The target is an alpha/beta hydrolase from Streptomyces.

Target sequence: MLRHVGTDDAARDLDILRAPLGERKLTYLGWSYGTSLGTSYAEQFPRRVRAMVLDGAIDPSLDWRQRVLSQSAGFRRSVDDYAERCKEIAGDRCPGRTPGEIRALIERLYQRAEREPLPVAEDSSYAEYGGMDATAVLDAVSMAMYTPEDRWEPLSEALWEADRGDATKLGALGDEEGTESEDTDTTEGEGQEDTSPGASEPPAVPADNGDAALTAVNCLDVPHPRSVRPYWDALAPADKAAGVYGTAGVTAELTCRDWPSGERRPHKVAAEGVPPVLVVGTTGDPSTPYAEAVSLAEQFPAGMLLTYEGLGHTAYGRGDACVTAKVDAYLVKLERVAPGATC

Starting minibinder: MKEKQRRAYRRVYRYATFATDFLMAAKFDLRKNPDDDEIRKELEEELEVFEEIYEFARKKAEKLKKSGVDTKELEKRLKKFKKLLDFLKELLK

This is the structural model for those sequences.
């Protein structure tokens, strides 16, 4: 059962669904994990693609260690971008006057949390753990990198208050209040499941099946070591490359240790005969770094790259008129995107 | 704290966190499948690696303590690590 829920299997299921829907050729738009699904579809069924957009690219040539390092470097770079551009978004509410002061504040908070959890109010979800430890601080900061337009102003306030001895808002920012919590009465009963908002929506399976299915496809798409030693050996290089973001990334991959191996392996795209595929890369993407978009576009036979000079995870559907116009023109009219196109 | 001491402190903190996360997951897997011989065999082999990790981290924490670094939080995490390690070793007997 589990070995048949990987990306290649999901792409075959997508092709099976295409025919009853009356679609001779697939028009596809994928975000994040949906870029792996789309790539696999293009590899297995290149002549059945009409148009394909891959936004927030995942490079299929990376092994598990390279994936960790790529993503970890992306998060580290995004935190640097926060420090550099905080004034543009949060103005006088920035927790420091200069990028250097903001970086120093974040490092100071992390060092404090390594020595003793940061204090929180009694009604915080972190109160039962004695406060926010270093892992919790890292998670909260990292989660804010996905949507700067929504999260950087609250992050700035949370960091300022945490530096002054109250991490309650930082803890709240790190909580996955999730899927239905936008309403007024959403604060109770939050046994938050790890729904990965950056992954593509699961195929048409029930929501209560989503976390297990997403974990299965992520773990099956690249081989993970079953023994602990390769993960242990990866900690020092990851720390060197991306600091705490690197070591946290390696630790997170332990979830995949016990999953059966899928058939998919690290590889260059092999999609001979596919029409031009459009890859969209955001230069400040924390979890699907721009370099992976460049690499993926280069691997497709006639791959196109649209560069979005912006922040956050993905680009299409986030309100940028230039990205919208170019992607829509390609999806509707098959208009090509020129080399070096930038929004 | 000197920069070298800070890096060593952080490394021990991360090693103890890594080991605790792994051993907690292994405890869950063994409880779910208590008589699975493959899970038990793999865990026995991995516990040998964690013994090495524990000793490495313990020695580094002692060195930091002798140099004047406050290691109370490291010791607390290493104690949790050691407890999980010993629990799983006993459970596999």
């Amino acid at each position: 059962m589990l070995r048949h829920v990987g990306t290649d299997d999901a792409a075959r299921d997508l092709d099976i669904l295409r025919a009853p829907l009356g679609e001779r050729k697939l028009t596809y738009l994928g975000w994040s994990y949906g870029t792996s699904l789309g790539t696999s579809y293009a590899e297995q069924f290149p002549r059945r693609v009409r148009a394909m957009v891959l936004d927030g690219a995942i490079d299929p040539s990376l092994d598990w260690r390279q994936r960790v390092l790529s993503q970890s470097a992306g998060f580290r770079r995004s935190v640097d971008d926060y420090a550099e551009r905080c004034k543009e978004i949060a103005g006088d509410r920035c927790p420091g006057r200069t990028p250097g002061e903001i970086r120093a504040l974040i490092e100071r908070l992390y060092q404090r949390a390594e020595r003793e959890p940061l204090p929180v109010a009694e009604d915080s979800s972190y109160a039962e753990y004695g406060g926010m430890d270093a892992t919790a601080v890292l998670d909260a900061v990292s989660m804010a990198m996905y949507t700067p337009e929504d999260r950087w102003e609250p992050l700035s306030e949370a960091l300022w208050e945490a530096d002054r001895g109250d991490a309650t808002k930082l803890g709240a920012l790190g909580d996955e209040e999730g899927t239905e919590s936008e309403d007024t009465d959403t604060t109770e009963g939050e046994g938050q499941e790890d729904t990965s908002p950056g992954a593509s929506e699961p195929p048409a399976v029930p929501a209560d099946n989503g976390d297990a299915a997403l974990t299965a496809v992520n773990c099956l798409d690249v081989p993970h070591p079953r023994s602990v030693r390769p993960y242990w050996d990866a900690l020092a290089p990851a720390d060197k490359a991306a600091g705490v973001y690197g070591t946290a990334g390696v630790t997170a991959e332990l979830t995949c240790r016990d999953w059966p191996s899928g058939e998919r392996r690290p590889h260059k795209v092999a999609a001979e005969g596919v029409p031009p595929v459009l890859v969209v890369g955001t230069t400040g993407d924390p979890s699907t770094p721009y370099a992976e978009a460049v690499s993926l576009a280069e691997q497709f036979p006639a791959g196109m790259l649209l560069t979005y000079e912006g922040l956050g995870h993905t680009a299409y559907g986030r309100g940028d008129a230039c990205v919208t116009a170019k992607v829509d023109a390609y999806l509707v009219k098959l208009e090509r995107v020129a080399p070096g196109a930038t929004c | 704290m000197k920069e070298k001491q800070r890096r060593a402190y952080r490394r021990v903190y991360r090693y103890a966190t890594f080991a605790t996360d792994f051993l907690m997951a292994a405890k869950f897997d063994l409880r779910k499948n208590p008589d699975d011989d493959e899970i038990r065999k793999e865990l026995e082999e991995e516990l040998e690696v964690f013994e090495e990790i524990y000793e490495f981290a313990r020695k580094k924490a002692e060195k930091l303590k002798k140099s004047g670094v406050d290691t109370k939080e490291l010791e607390k995490r290493l104690k949790k690590f050691k407890k999980l390690l010993d629990f799983l070793k006993e459970l596999l007997k």

All structures and outcomes described here are computed predictions, and none has been checked by experiment.

## Step 1: p.Tyr9Phe/p.Arg10Glu/p.Phe18Ile

On the binder's first helix, Tyr9 hydrogen-bonded to the backbone of target Glu114, and Arg10 paired with target Glu107 and Glu114. Binder Phe18 lay on a largely hydrophobic target patch comprising Val228, Tyr231, Trp232, Leu235, Thr251 and Leu254.

The triple mutant ranked far higher and became the running best. In a shifted pose, binder Glu10 paired with target Arg115, which Phe9 only grazed, and the smaller Ile18 rested on target Leu235 and Thr247. Binder Arg14 and Tyr15 both reached target Asp239. The new seating may explain the gain, though no single mutation can be credited.

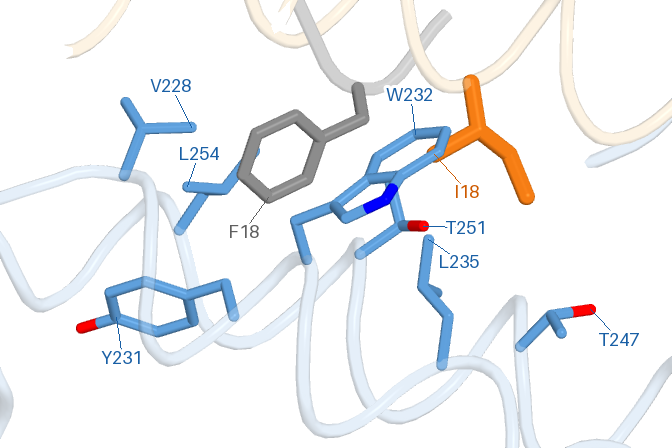
Binder p.Phe18Ile, with the old side chain in gray, the new in orange, and target residues including Trp232, Leu235 and Thr247 in blue. Dashes in these pictures mark polar contacts in a single prediction; the text counts only contacts that most of the models share.

## Step 2: p.Arg11Lys/p.Arg14Leu

Both first-helix arginines formed salt bridges with target Asp239, and Arg14 also leaned on target Tyr110 and Val244.

The modelled interface deteriorated, and the pair was dropped. Binder Lys11 kept its salt bridge, but Leu14 retained only target Tyr110, and binder Tyr15 lost its hydrogen bond. Removing the charge and reach of Arg14 was the likelier cost.

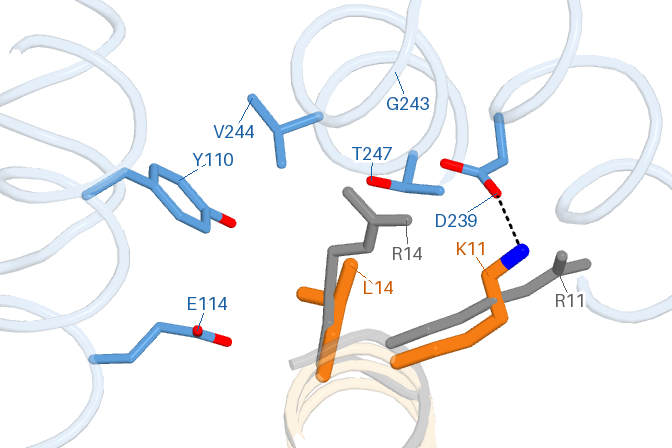
Binder p.Arg11Lys/p.Arg14Leu beside target Tyr110, Asp239 and Val244.

## Step 3: p.Phe22Tyr/p.Ala25Phe/p.Asp29His

Further along that helix, Phe22 covered target Val228, Tyr231, Thr251 and Leu254. Binder Ala25 had no lasting partner, while Asp29 paired with target Arg257 near the like-charged Asp258.

Together these were predicted to be harmless but no help, so the running best stood. Binder Tyr22 traded target Tyr231 and Thr251 for a hydrogen bond to Arg257, and the other new residues only brushed target Asp258. Gains and losses may have cancelled.

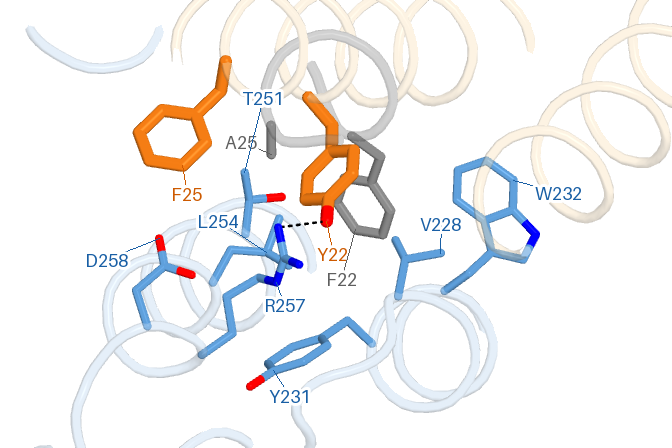
Binder p.Phe22Tyr/p.Ala25Phe with target Val228, Leu254, Arg257 and Asp258.

## Step 4: p.Arg14Tyr/p.Glu73Asn

Binder Arg14 spanned target Tyr110, Val244 and Asp239, while Glu73, on the third helix, made marginal contact with target Arg115.

This variant ranked far lower and could not be placed reliably on the target. Tyrosine cannot replace arginine's salt bridge, which offers one explanation, but either mutation could have contributed.

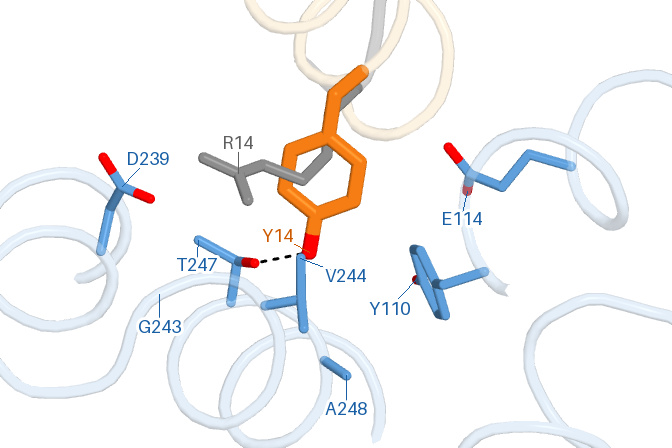
Binder p.Arg14Tyr among target Tyr110, Asp239, Val244 and Thr247.

## Step 5: p.Arg11Tyr/p.Phe22Asn

Binder Arg11 paired with target Asp239, and binder Phe22 occupied the hydrophobic patch.

The combination was predicted to be very harmful. The binder adopted a different pose, with Tyr11 against target Trp232, Leu235 and Ala236 and hydrogen-bonded to Asp239. Binder Asn22 had no stable contact, so the new packing apparently could not repay the loss of a ring and a salt bridge.

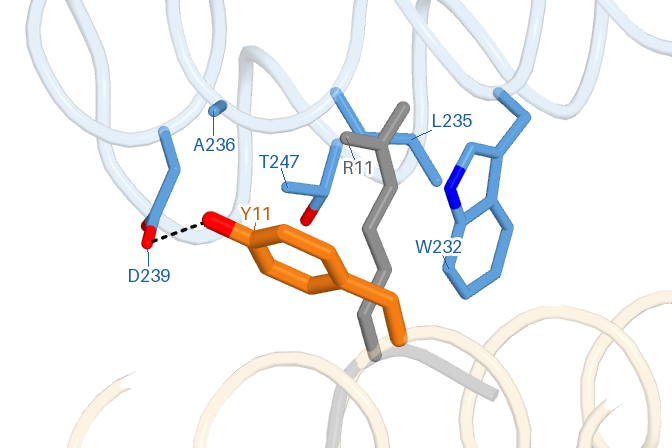
Binder p.Arg11Tyr near target Trp232, Leu235 and Asp239, with the old binder superposed on the new pose.

## Step 6: p.Tyr15Phe/p.Glu46Asp

Binder Tyr15 lay against target Trp232 and Leu235 and hydrogen-bonded to Asp239. On the binder's second helix, Glu46 touched target Val228.

The modelled interface improved, and both mutations were carried forward. Binder Phe15 gave up the hydrogen bond but added packing against target Ala236, Asp239 and Thr247. Binder Asp46 gained contact with target Ser227, a hydrogen bond to the Val228 backbone and a salt bridge with Arg257. Plausibly, the plain ring seated more snugly and the shorter acid placed its carboxylate better, though their contributions were not separated.

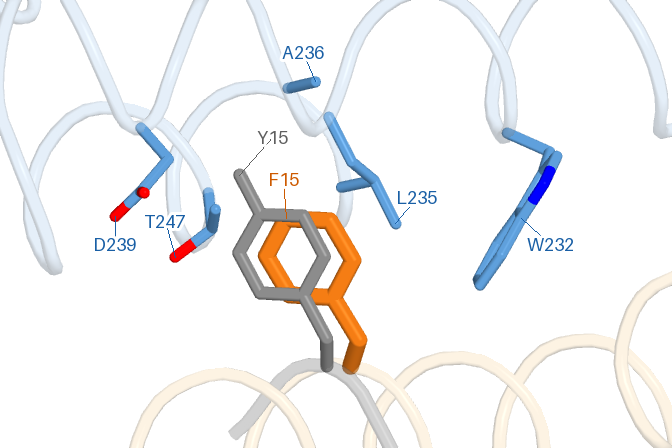
Binder p.Tyr15Phe with target Trp232, Leu235, Ala236, Asp239 and Thr247.

## Step 7: p.Arg11His/p.Asp46Glu

Binder Arg11 held target Asp239, while binder Asp46 engaged target Ser227, Val228 and Arg257.

The result ranked far below the running best. The pose moved, with binder His11 lying by target Trp232 and hydrogen-bonding to Asp239. Binder Glu46 disengaged, and Glu10 lost target Arg115. Both replaced residues may have helped hold the binder in register.

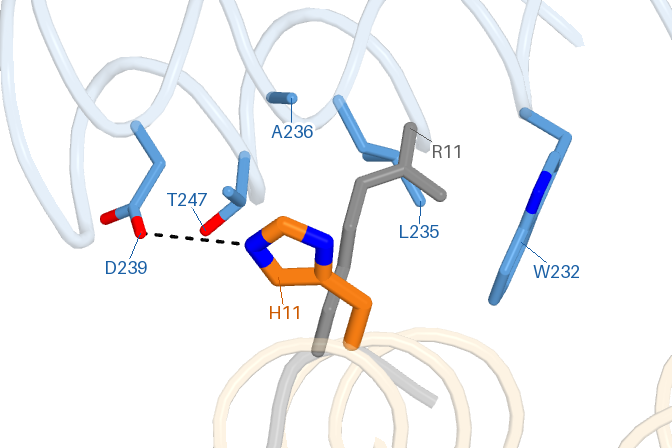
Binder p.Arg11His near target Trp232 and Asp239, with the old binder superposed on the new pose.

## Step 8: p.Glu10Val/p.Phe22Tyr

Binder Glu10 touched target Gln111 and paired with Arg115, despite the nearby Glu114. Binder Phe22 contacted target Val228, Tyr231 and Leu254.

These mutations were predicted to be severely harmful, and no dependable pose emerged. Since Tyr22 had been tolerated in step 3, suspicion falls on losing the Glu10 salt bridge, although the background differed.

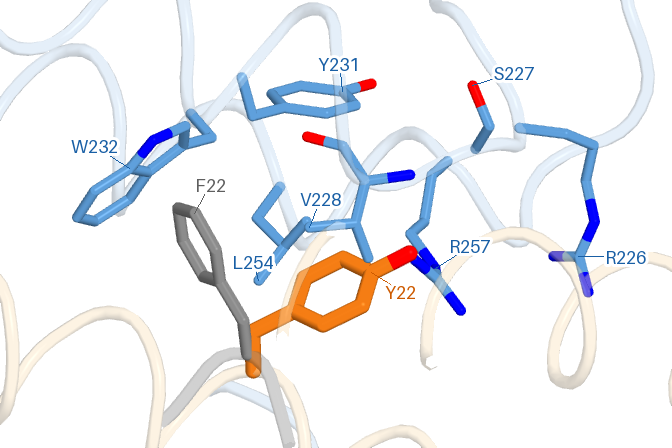
Binder p.Phe22Tyr by target Val228, Tyr231 and Leu254, with the variant superposed on the earlier design's pose.

## Step 9: p.Phe15Trp/p.Glu73Gly

Binder Phe15 nestled among target Trp232, Leu235, Ala236, Asp239 and Thr247. Binder Glu73 by now formed a salt bridge with target Arg115.

The modelled interface deteriorated sharply. Binder Trp15 missed target Asp239 and Thr247, Gly73 made no lasting contact, and binder Arg11 lost its salt bridge. The indole may have been too bulky, and glycine may also have loosened the third helix.

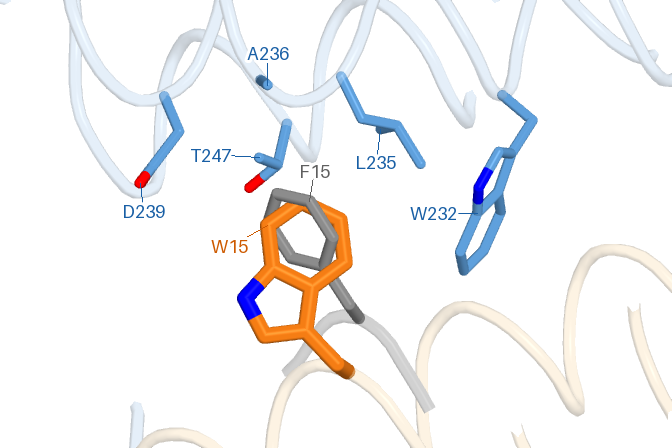
Binder p.Phe15Trp beside target Trp232, Leu235 and Asp239.

## Step 10: p.Arg14His/p.Ile39Thr/p.Val49Ala

Binder Arg14 contacted target Tyr110 and Val244, paired with Asp239 and hydrogen-bonded to Thr247. On the binder's second helix, Ile39 had no regular partner and Val49 touched target Arg229.

The design ranked much lower. Binder His14 hydrogen-bonded to target Glu114 and Thr247 but lost Asp239 and Val244. Binder Thr39 and Ala49 only skimmed the target. The missing salt bridge is again a suspect, perhaps alongside thinner packing at position 49.

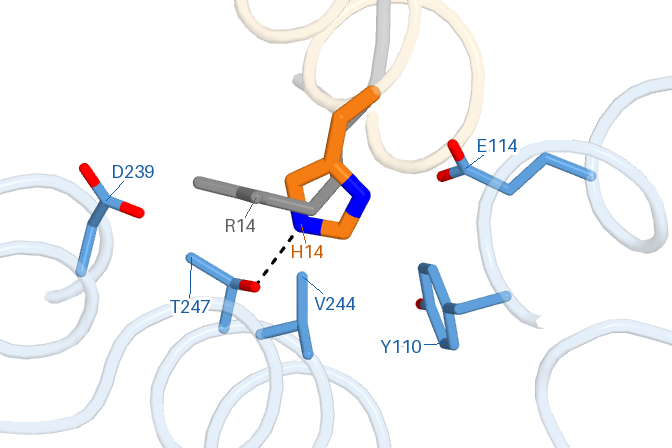
Binder p.Arg14His with target Tyr110, Glu114, Asp239 and Thr247.

## Step 11: p.Ile18Tyr/p.Lys32Met/p.Arg77Phe

Binder Ile18 rested on target Leu235 and Thr247. Binder Lys32 had no persistent contact, and Arg77, on the third helix, hydrogen-bonded to the backbone of target Glu114.

The predicted effect was strongly harmful. In a displaced pose, binder Tyr18 met target Thr251, while neither of the other new residues engaged. Binder Arg11 and Tyr13 lost their former partners, and Arg6 approached the like-charged target Arg115. A large ring at position 18 may not suit the seating adopted in step 1.

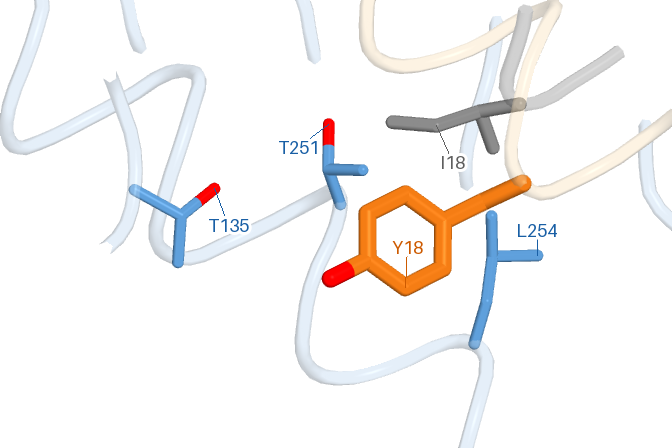
Binder p.Ile18Tyr near target Thr251 and Leu254, with the old binder superposed on the new pose.

## Step 12: p.Lys4Glu/p.Ala57Phe

Neither Lys4, on the binder's first helix, nor Ala57, on its second, touched the target consistently.

The pair ranked higher and joined the running best. Binder Phe57 reached target Trp232, and binder Val49 added contact with target Val228. As Glu4 stayed off the interface, extra aromatic packing is the likelier cause, though a charge effect cannot be excluded.

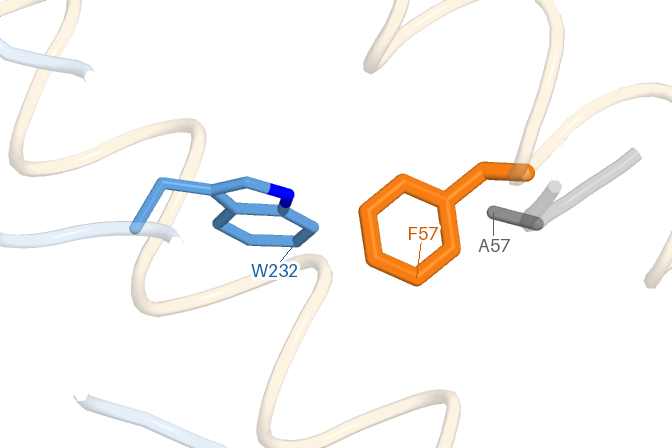
Binder p.Ala57Phe beside target Trp232.

## Step 13: p.Phe22Asn/p.Lys32Thr/p.Val49Gln

Binder Phe22 now spanned the hydrophobic patch, including target Trp232 and Leu235. Binder Val49 lay against target Val228 and Arg229, while binder Lys32 remained unengaged.

This variant ranked far lower, with no trustworthy placement. As in step 5, a small polar amide was probably a poor substitute for the ring, and Gln49 may have compounded the loss.

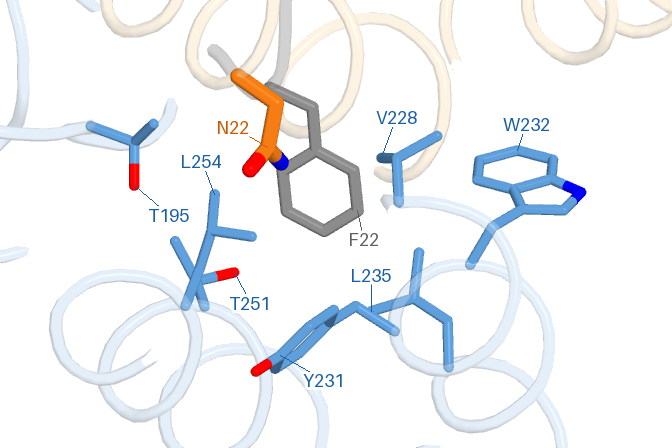
Binder p.Phe22Asn by target Val228, Tyr231, Trp232 and Leu254, with the variant superposed on the earlier design's pose.

## Step 14: p.Ala25Arg/p.Lys32Ala

Binder Ala25 lightly touched target Leu254 and Arg257, whereas binder Lys32 had no fixed partner.

The modelled interface deteriorated greatly. Binder Arg25 formed a salt bridge with target Asp258, but the pose slid and binder Glu73 lost its packing against target Arg115. Accommodating the long side chain may have cost more than the ion pair returned.

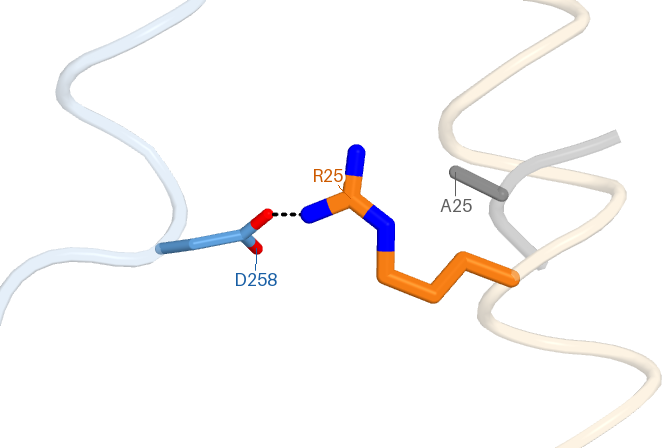
Binder p.Ala25Arg and target Asp258, with the old binder superposed on the new pose.

## Step 15: p.Arg11Lys/p.Lys41Ala

Binder Arg11 paired with target Asp239, and Lys41, on the binder's second helix, made no sustained contact.

The ranking was essentially unchanged, and the running best was kept. Binder Lys11 preserved the salt bridge, suggesting that either cation serves here and that Leu14 caused the decline in step 2.

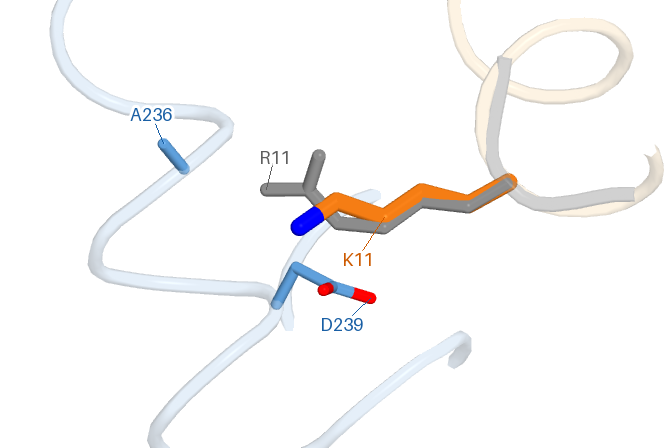
Binder p.Arg11Lys beside target Ala236 and Asp239.

## Step 16: p.Phe15Asn/p.Glu73Tyr

Binder Phe15 filled the site between target Trp232 and Thr247, and binder Glu73 paired with target Arg115.

The mutations were predicted to be highly harmful, leaving the pose uncertain. Losing hydrophobic packing and a salt bridge together probably accounts for this.

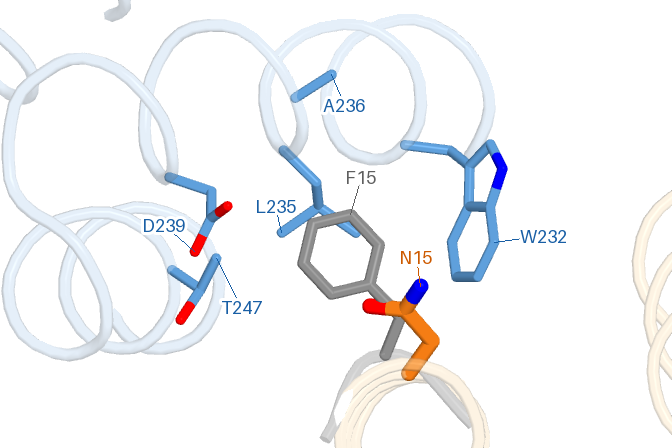
Binder p.Phe15Asn among target Trp232, Leu235 and Thr247.

## Step 17: p.Tyr13Trp/p.Phe15Met

Binder Tyr13 lay across target Glu114 and Arg115, while binder Phe15 sat in its site beside target Trp232 and Ala236.

The variant ranked lower and was not kept. Binder Trp13 retained both partners, but Met15 lost target Trp232 and Ala236, and binder Glu73 parted from target Arg115. Flexible methionine probably covered the site less well, and the larger Trp13 may have disturbed the nearby ion pair.

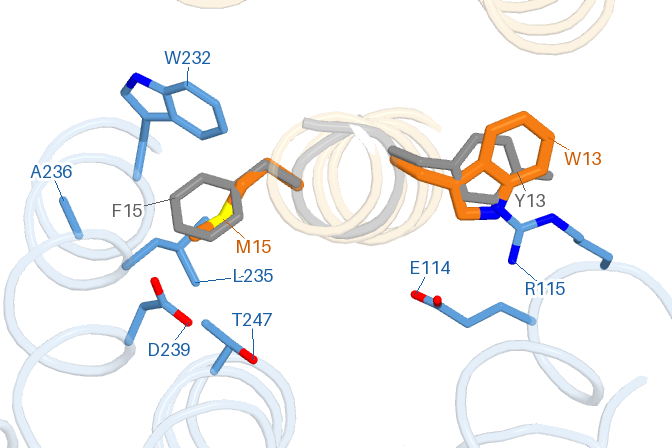
Binder p.Tyr13Trp/p.Phe15Met with target Glu114, Arg115, Trp232 and Ala236.

## What the predictions favor

The best design overall came from step 12 and ranked far above the start. It carried p.Lys4Glu/p.Tyr9Phe/p.Arg10Glu/p.Tyr15Phe/p.Phe18Ile/p.Glu46Asp/p.Ala57Phe.

Final sequence: MKEEQRRAFERVYRFATIATDFLMAAKFDLRKNPDDDEIRKELEEDLEVFEEIYEFFRKKAEKLKKSGVDTKELEKRLKKFKKLLDFLKELLK

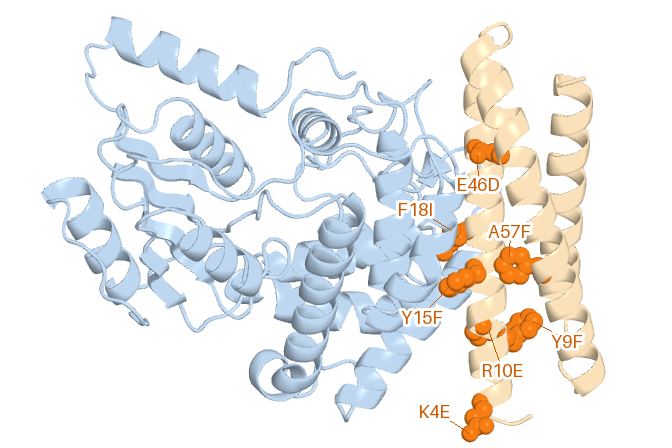
The final complex, with the target in pale blue, the binder in pale orange and side chains that differ from the start as orange spheres.

The predictions favor a hydrophobic centre over target Val228, Trp232 and Leu235. The binder supplied it with phenylalanines at 15 and 22 and the smaller Ile18, supported from the second helix by Val49, Phe50, Ile53 and Phe57.

Around that centre, they favor complementary charges of suitable reach: binder Arg14 and either arginine or lysine at 11 for target Asp239, binder Asp46 for target Arg257 and the Val228 backbone, and binder Glu10 and Glu73 for target Arg115. Binder Glu42 and Glu52 also paired with target Arg226 and Arg229, respectively, but were never varied.

Because mutations always came in groups, what to avoid at each binder position is an inference. The predictions argue against asparagine at 15 or 22, tryptophan or methionine at 15, large side chains such as Tyr18 or Arg25 that accompanied a displaced pose, and removing the charges at 10, 11, 14 or 73.